# Reading a minibinder interface on a Listeria MmcQ/YjbR protein

The target, an MmcQ/YjbR family DNA-binding protein from Listeria: MNYEQTLQEKVALCLTLQGAKETFPFDNKMHALTIGGKIFALIHMYHGDLFVSVKCQPEKIDQLRDEYQSIIPGYHLNKKHWITLVINEKYDVEPKIEMALIQNSYQLIFDKLPKKAQYTVKFSTND

The starting 65-residue minibinder: MEEKLKKYSAEELAEILLELFESMKSPGEFLERMRKILSEKTAEELIKIALMFDDFEDFLERKIQ

Predicted starting complex, target first:
């Protein structure tokens, strides 16, 4: 697996989502994908693995862990959690499920944006 | 929220952000790398980063309880 190419493919996939922007708030190795200034995906290399971290509803995490060995859940008491897709030679998440998880994170972040920011993301007319 | 964050030191903000990263199931070696990165940032920079996370306020409220 060419991990640099795979990283760029995941970034490009996120950038197909309306109003998505790539930023580097930490260092040049941590790709933060945002809408309205809010992160919906974090993408980086760690010890030869590609990590893609996204928001997920806490009630969905147990089923995802049961189905996919490549999904590592976070611990958190709010209604929303971060999960991490560990991408390596043993990656077991199908492309359609991966895209659905990315889109779900995007939607969770979008729904919490102030209405003005939602409008800018969805309906900008000055670009 | 930005005004609420201005009362915290850079060290406090960095620690809260590290706690957020830990909740994302990050390996300990990654957390140490992130600790180094965040320790080099000003409080103003850390506030800007914190505001990029939609759940930062919830983490802050939970931490102070």
């Amino acid at each position: 697996m060419n991990y640099e190419q795979t990283l760029q493919e995941k970034v490009a996939l996120c950038l197909t989502l309306q109003g998505a922007k790539e930023t580097f708030p930490f260092d040049n190795k941590m790709h933060a994908l945002t809408i309205g200034g809010k992160i919906f995906a974090l993408i980086h290399m760690y010890h030869g693995d590609l990590f893609v971290s996204v928001k997920c509803q806490p009630e969905k995490i147990d089923q995802l862990r049961d189905e996919y060995q490549s999904i590592i859940p976070g611990y958190h008491l709010n209604k929303k959690h971060w999960i991490t897709l560990v991408i390596n030679e043993k990656y077991d998440v199908e492309p359609k499920i991966e895209m659905a998880l990315i889109q779900n994170s995007y939607q969770l972040i979008f729904d919490k944006l102030p209405k003005k920011a939602q409008y800018t993301v969805k309906f900008s007319t000055n670009d | 929220m930005e005004e609420k964050l201005k009362k915290y030191s850079a060290e406090e903000l960095a620690e809260i952000l590290l706690e957020l990263f830990e909740s994302m199931k990050s390996p300990g070696e990654f957390l140490e790398r992130m600790r180094k990165i965040l320790s080099e940032k000003t409080a103003e920079e850390l506030i800007k980063i914190a505001l990029m996370f939609d759940d930062f306020e919830d983490f802050l409220e939970r931490k102070i309880q």

The site combines target strands carrying I39, Y46 and W82, loops around F26 and L77, and a helix bearing I109 and K112. All structures and effects here come from comparing computed models, not from measurement.

Each trial makes substitutions in the parent sequence, meaning the best binder so far.

## Trial 1

Q: Does F21V+D54N leave binding better or worse than in the parent sequence?

A: Far worse, by prediction, with no reliable placement on the target. Binder F21 normally rests against target F26, while binder D54 forms salt bridges with target K55 and K112. Valine shortens the reach and asparagine removes the charge; either could be responsible.

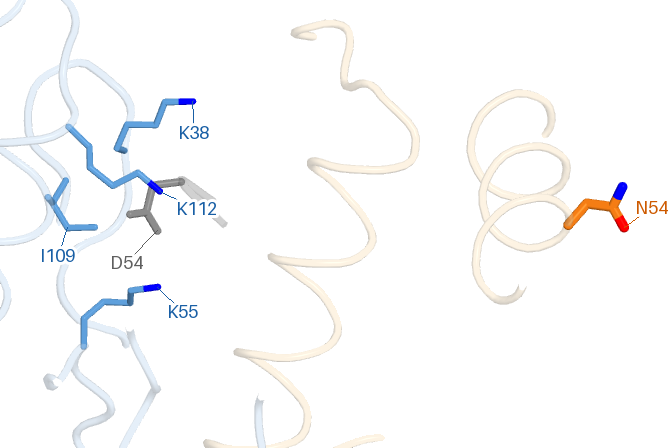
D54N near target K38, K55, I109 and K112, with the old side chain gray, the new one orange and target residues blue. Only one of the repeated predictions is pictured each time, with dashes for its possible hydrogen bonds; the text follows the consensus of the predictions, so the two can differ.

## Trial 2

Q: What happens to binding when the binder carries F53W+F59Y?

A: Predicted binding deteriorates. In the binder's loop, W53 keeps phenylalanine's contacts with target F26, I39 and W82 but loses L42. Y59, in helix 5, newly reaches target L77. Tryptophan may be too bulky, though its effect is not isolated.

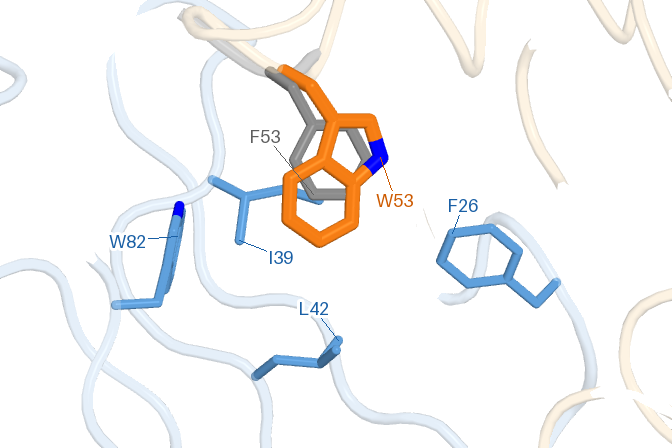
F53W among target F26, I39, L42 and W82.

## Trial 3

Q: M24Q+L38F would impair recognition of the target. True?

A: True; modelled recognition is badly impaired. Binder M24 in helix 2 gives up target L42 and W82, binder position 38 in helix 3 gives up target F26, and the binder docks differently. Either substitution could be at fault.

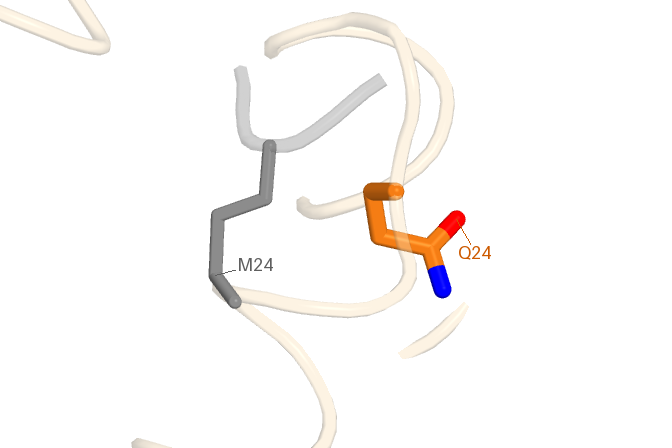
M24Q, with the parent overlaid on the variant's pose and no target residue near enough to draw.

## Trial 4

Q: What is the impact of P27V on binding strength?

A: Predicted strength decreases sharply. At this binder loop position, valine retains target Y46 but loses F51, and binder E29 stops packing against Y46. Proline's rigid ring may set the turn into helix 3.

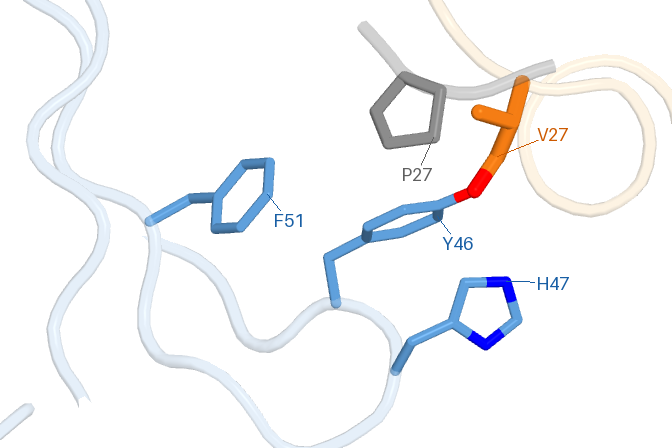
P27V beside target Y46, H47 and F51.

## Trial 5

Q: What verdict would you give R33K?

A: Neutral; predicted binding is about flat. Lysine preserves the salt bridge from the binder's helix 3 to target D27, so either positive side chain seems adequate. The parent sequence stays.

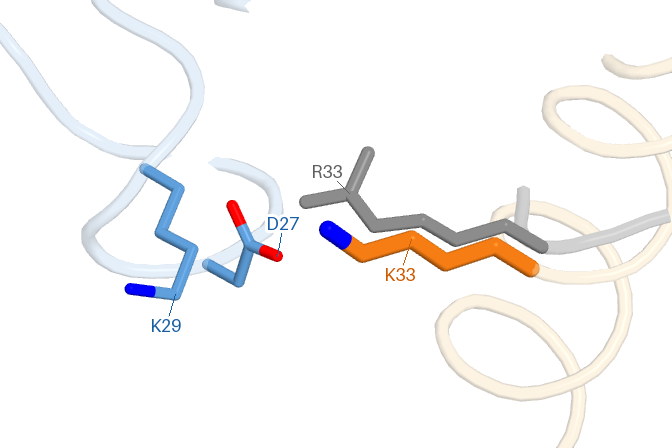
R33K near target D27 and K29.

## Trial 6

Q: Tell me whether L20G+D58S makes binding better or worse.

A: Worse, the model predicts. Binder position 20, previously without a steady contact, now grazes target Y75, H76 and L77. In helix 5, binder S58 only brushes target N78, losing aspartate's hydrogen bond. That loss could matter, as could glycine loosening helix 2.

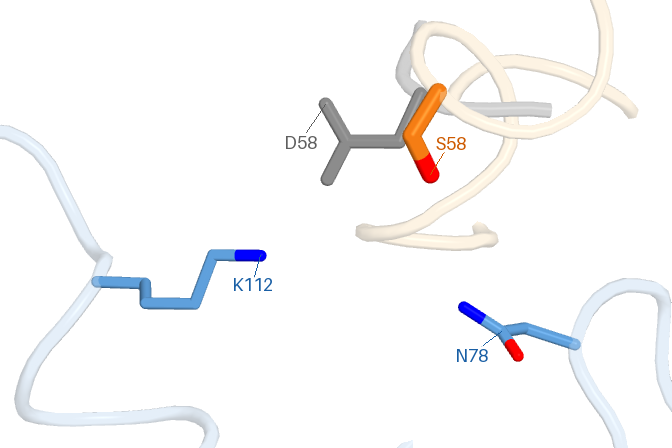
D58S near target N78 and K112.

## Trial 7

Q: What does P27R do to binding?

A: Binding is expected to deteriorate. Arginine hardly reaches target Y46 and loses F51. Two very different replacements both trail proline, suggesting that its ring suits this binder loop.

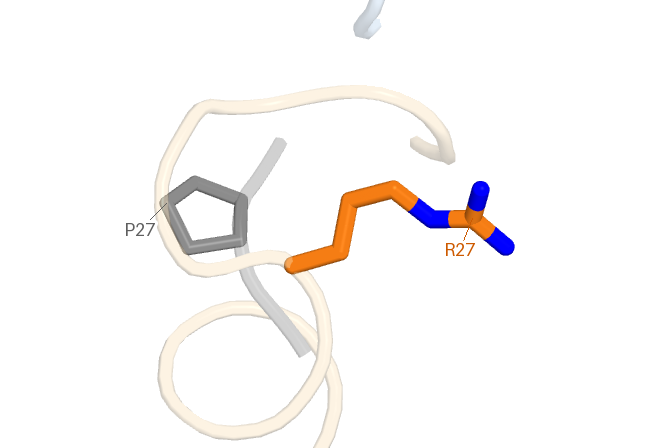
P27R, with the parent overlaid on the variant's pose and no target residue near enough to draw.

## Trial 8

Q: True or false: F53R+D58Y would impair recognition.

A: True; predicted recognition falls steeply, and no dependable complex emerges. Arginine brings charge to the target's hydrophobic F26, I39, L42 and W82, while tyrosine replaces the binder aspartate that hydrogen-bonds to target N78. Both are plausible causes.

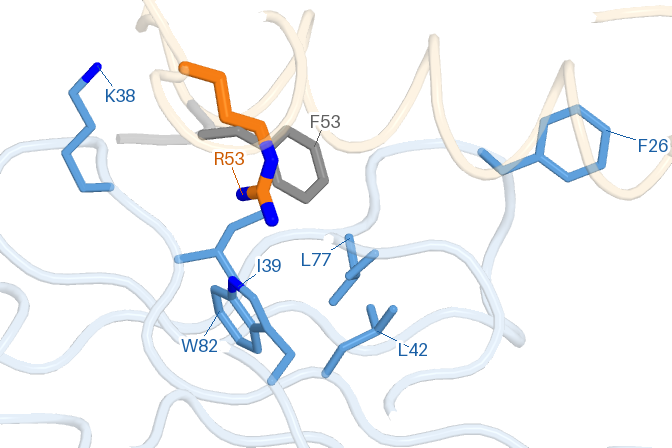
F53R among target F26, I39, L42 and W82.

## Trial 9

Q: Identify the impact of R33Y on binding strength.

A: Computed strength is essentially unaffected. Tyrosine trades the salt bridge with target D27 for a hydrogen bond, so binder position 33 apparently needs no positive charge. The parent sequence keeps arginine.

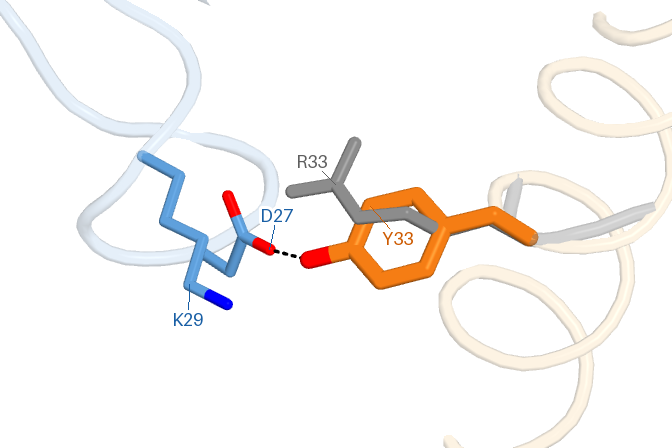
R33Y near target D27 and K29.

## Trial 10

Q: What is your verdict on F53L?

A: Favourable; predicted binding goes up, and F53L enters the parent sequence. Leucine only skims target K38 and I39, giving up phenylalanine's hydrophobic packing. Elsewhere, binder R33 and M34 reach target M30, and binder K41 hydrogen-bonds to the backbone of target P25. Perhaps a smaller, still nonpolar side chain lets the binder settle better.

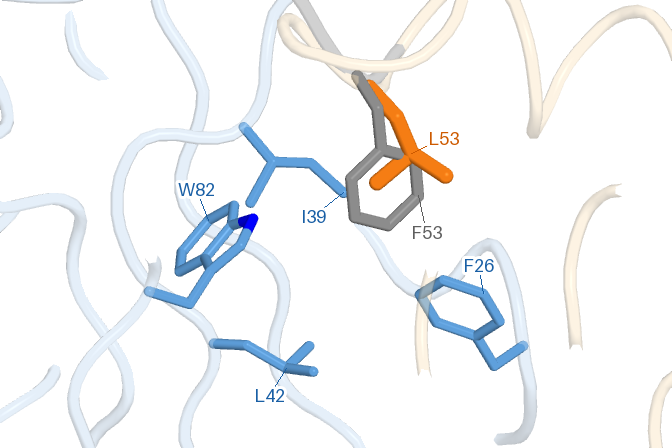
F53L among target F26, I39, L42 and W82.

## Trial 11

Q: Is binding better or worse with I49L?

A: Much worse in the model, which finds no convincing pose. From helix 4, binder I49 lies against target P25 and F26. Leucine is equally large and hydrophobic, so the position of the branch probably matters.

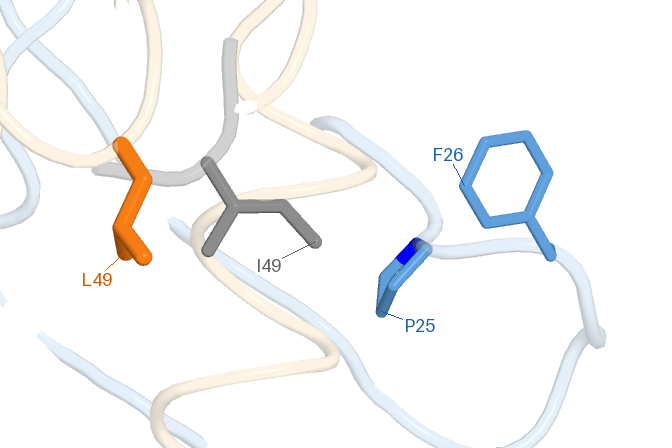
I49L beside target P25 and F26.

## Trial 12

Q: What happens to binding with L38F alone?

A: Predicted binding deteriorates greatly, leaving the binder's placement uncertain. Binder L38 makes only glancing contact with target F26, so a ring may crowd that spot or disturb the binder's core. This could also account for trial 3.

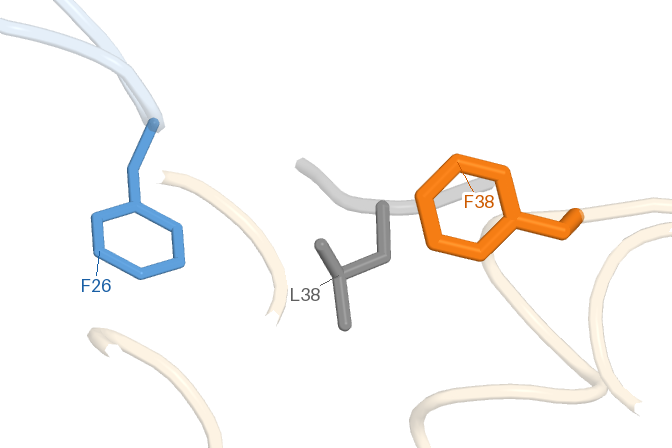
L38F beside target F26.

## Trial 13

Q: M24Q+K36D would impair recognition. True?

A: Not true; recognition is predicted to improve, and both substitutions join the parent sequence. Binder position 24 leaves target W82 for L77 and N78, and glutamine hydrogen-bonds to the N78 backbone. The pose shifts, bringing binder P27 onto target Y75 and binder F30 onto target H76. Position 36, in helix 3, has no steady target contact before or after. The new hydrogen bond may help, but neither substitution is tested alone.

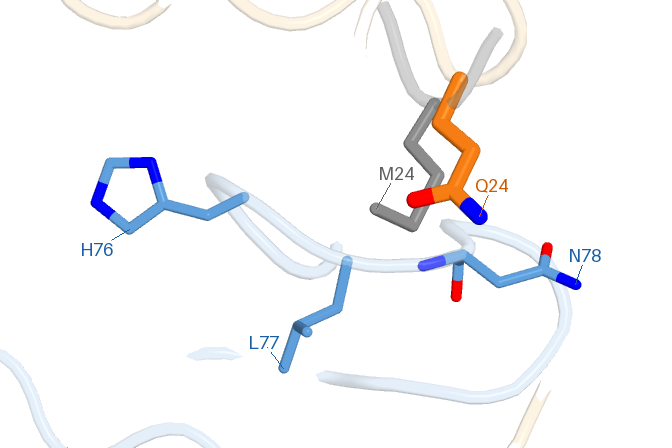
M24Q near target H76, L77 and N78, with the parent overlaid on the variant's pose.

## Trial 14

Q: How does F21Y affect binding strength?

A: Modelled strength decreases markedly. The ring on the binder's helix 2 exchanges target F26 for H76. The added hydroxyl may be unwelcome in the nonpolar packing around F26.

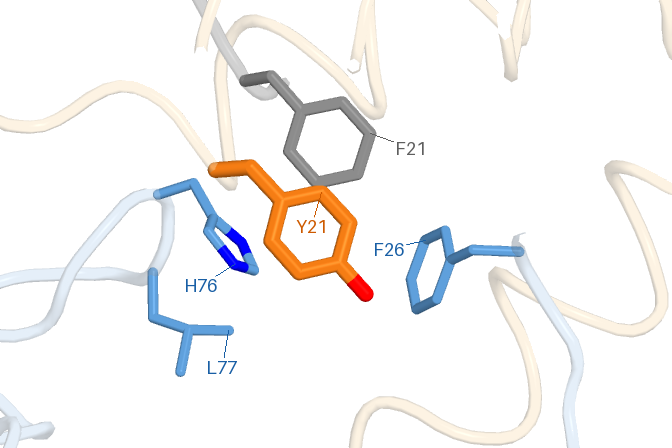
F21Y near target F26, H76 and L77.

## Trial 15

Q: What verdict does E45Q deserve?

A: Strongly unfavourable; predicted binding goes far down. Neither side chain at this helix 4 position touches the target consistently. Binder L53 gains target L77 and binder D54 stops packing against target K55, but these contacts do not explain so large a drop.

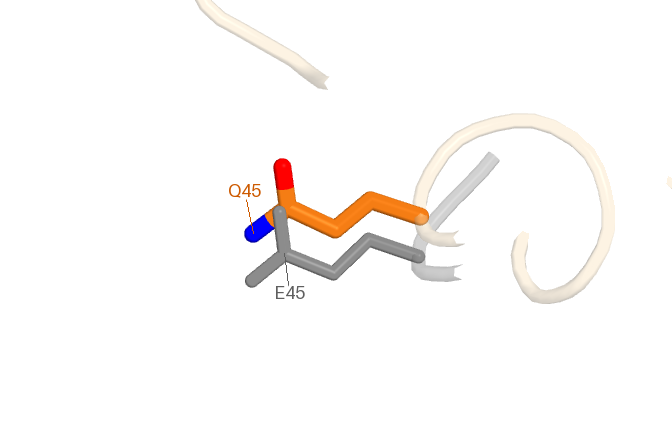
E45Q, with no target residue near enough to draw.

## Trial 16

Q: Does Q24N+M52D leave binding better or worse?

A: Far worse, as computed. The shorter binder N24 keeps target L77 but loses N78 and its hydrogen bond. In helix 4, binder D52 keeps the backbone hydrogen bond and packing with target I39 but loses methionine's contact with P25. Shorter reach, charge on a nonpolar patch, or both may be responsible.

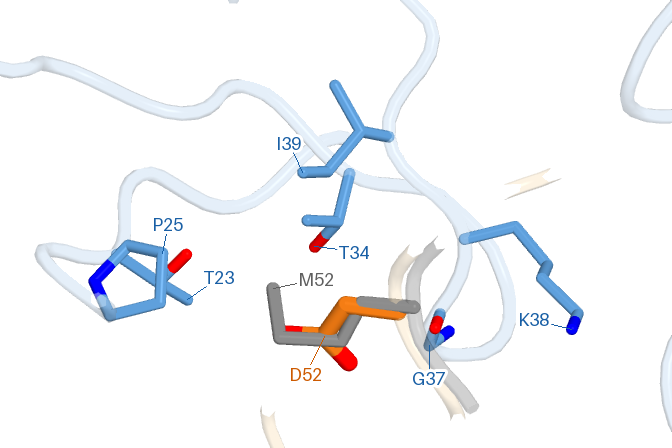
M52D near target P25, K38 and I39.

## What this target wants

The best design carries M24Q+K36D+F53L, with a confidently modelled interface and predicted binding far better than at the start: MEEKLKKYSAEELAEILLELFESQKSPGEFLERMRDILSEKTAEELIKIALMLDDFEDFLERKIQ

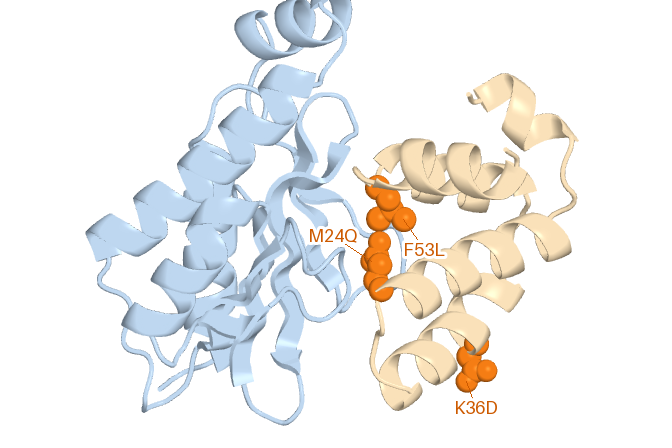
The final complex, with the target pale blue, the binder pale orange and the substituted side chains as orange spheres.

The predictions favour a closely fitted hydrophobic surface around target P25 and F26, supplied by binder F21, M34, I37, I49 and M52. Around it, binder L51 and M52 make backbone hydrogen bonds with target K38 and I39, binder K41 bonds to the backbone of target P25 and F26, and acidic binder D54 pairs with target K55 and K112.

They also favour proline at binder position 27, leucine over phenylalanine at 53 and, alongside D36, a glutamine at 24 that reaches the backbone of target N78. Position 33 accepts arginine, lysine or tyrosine, each able to donate a hydrogen bond to target D27.

The models argue against a hydroxyl at binder position 21, a ring at 38, altered branching at 49 and, for unclear reasons, glutamine at 45. Less certainly, since these changes come paired with others, they discourage bulk at 53, charge at 52 or 53, and loss of the charge at 54.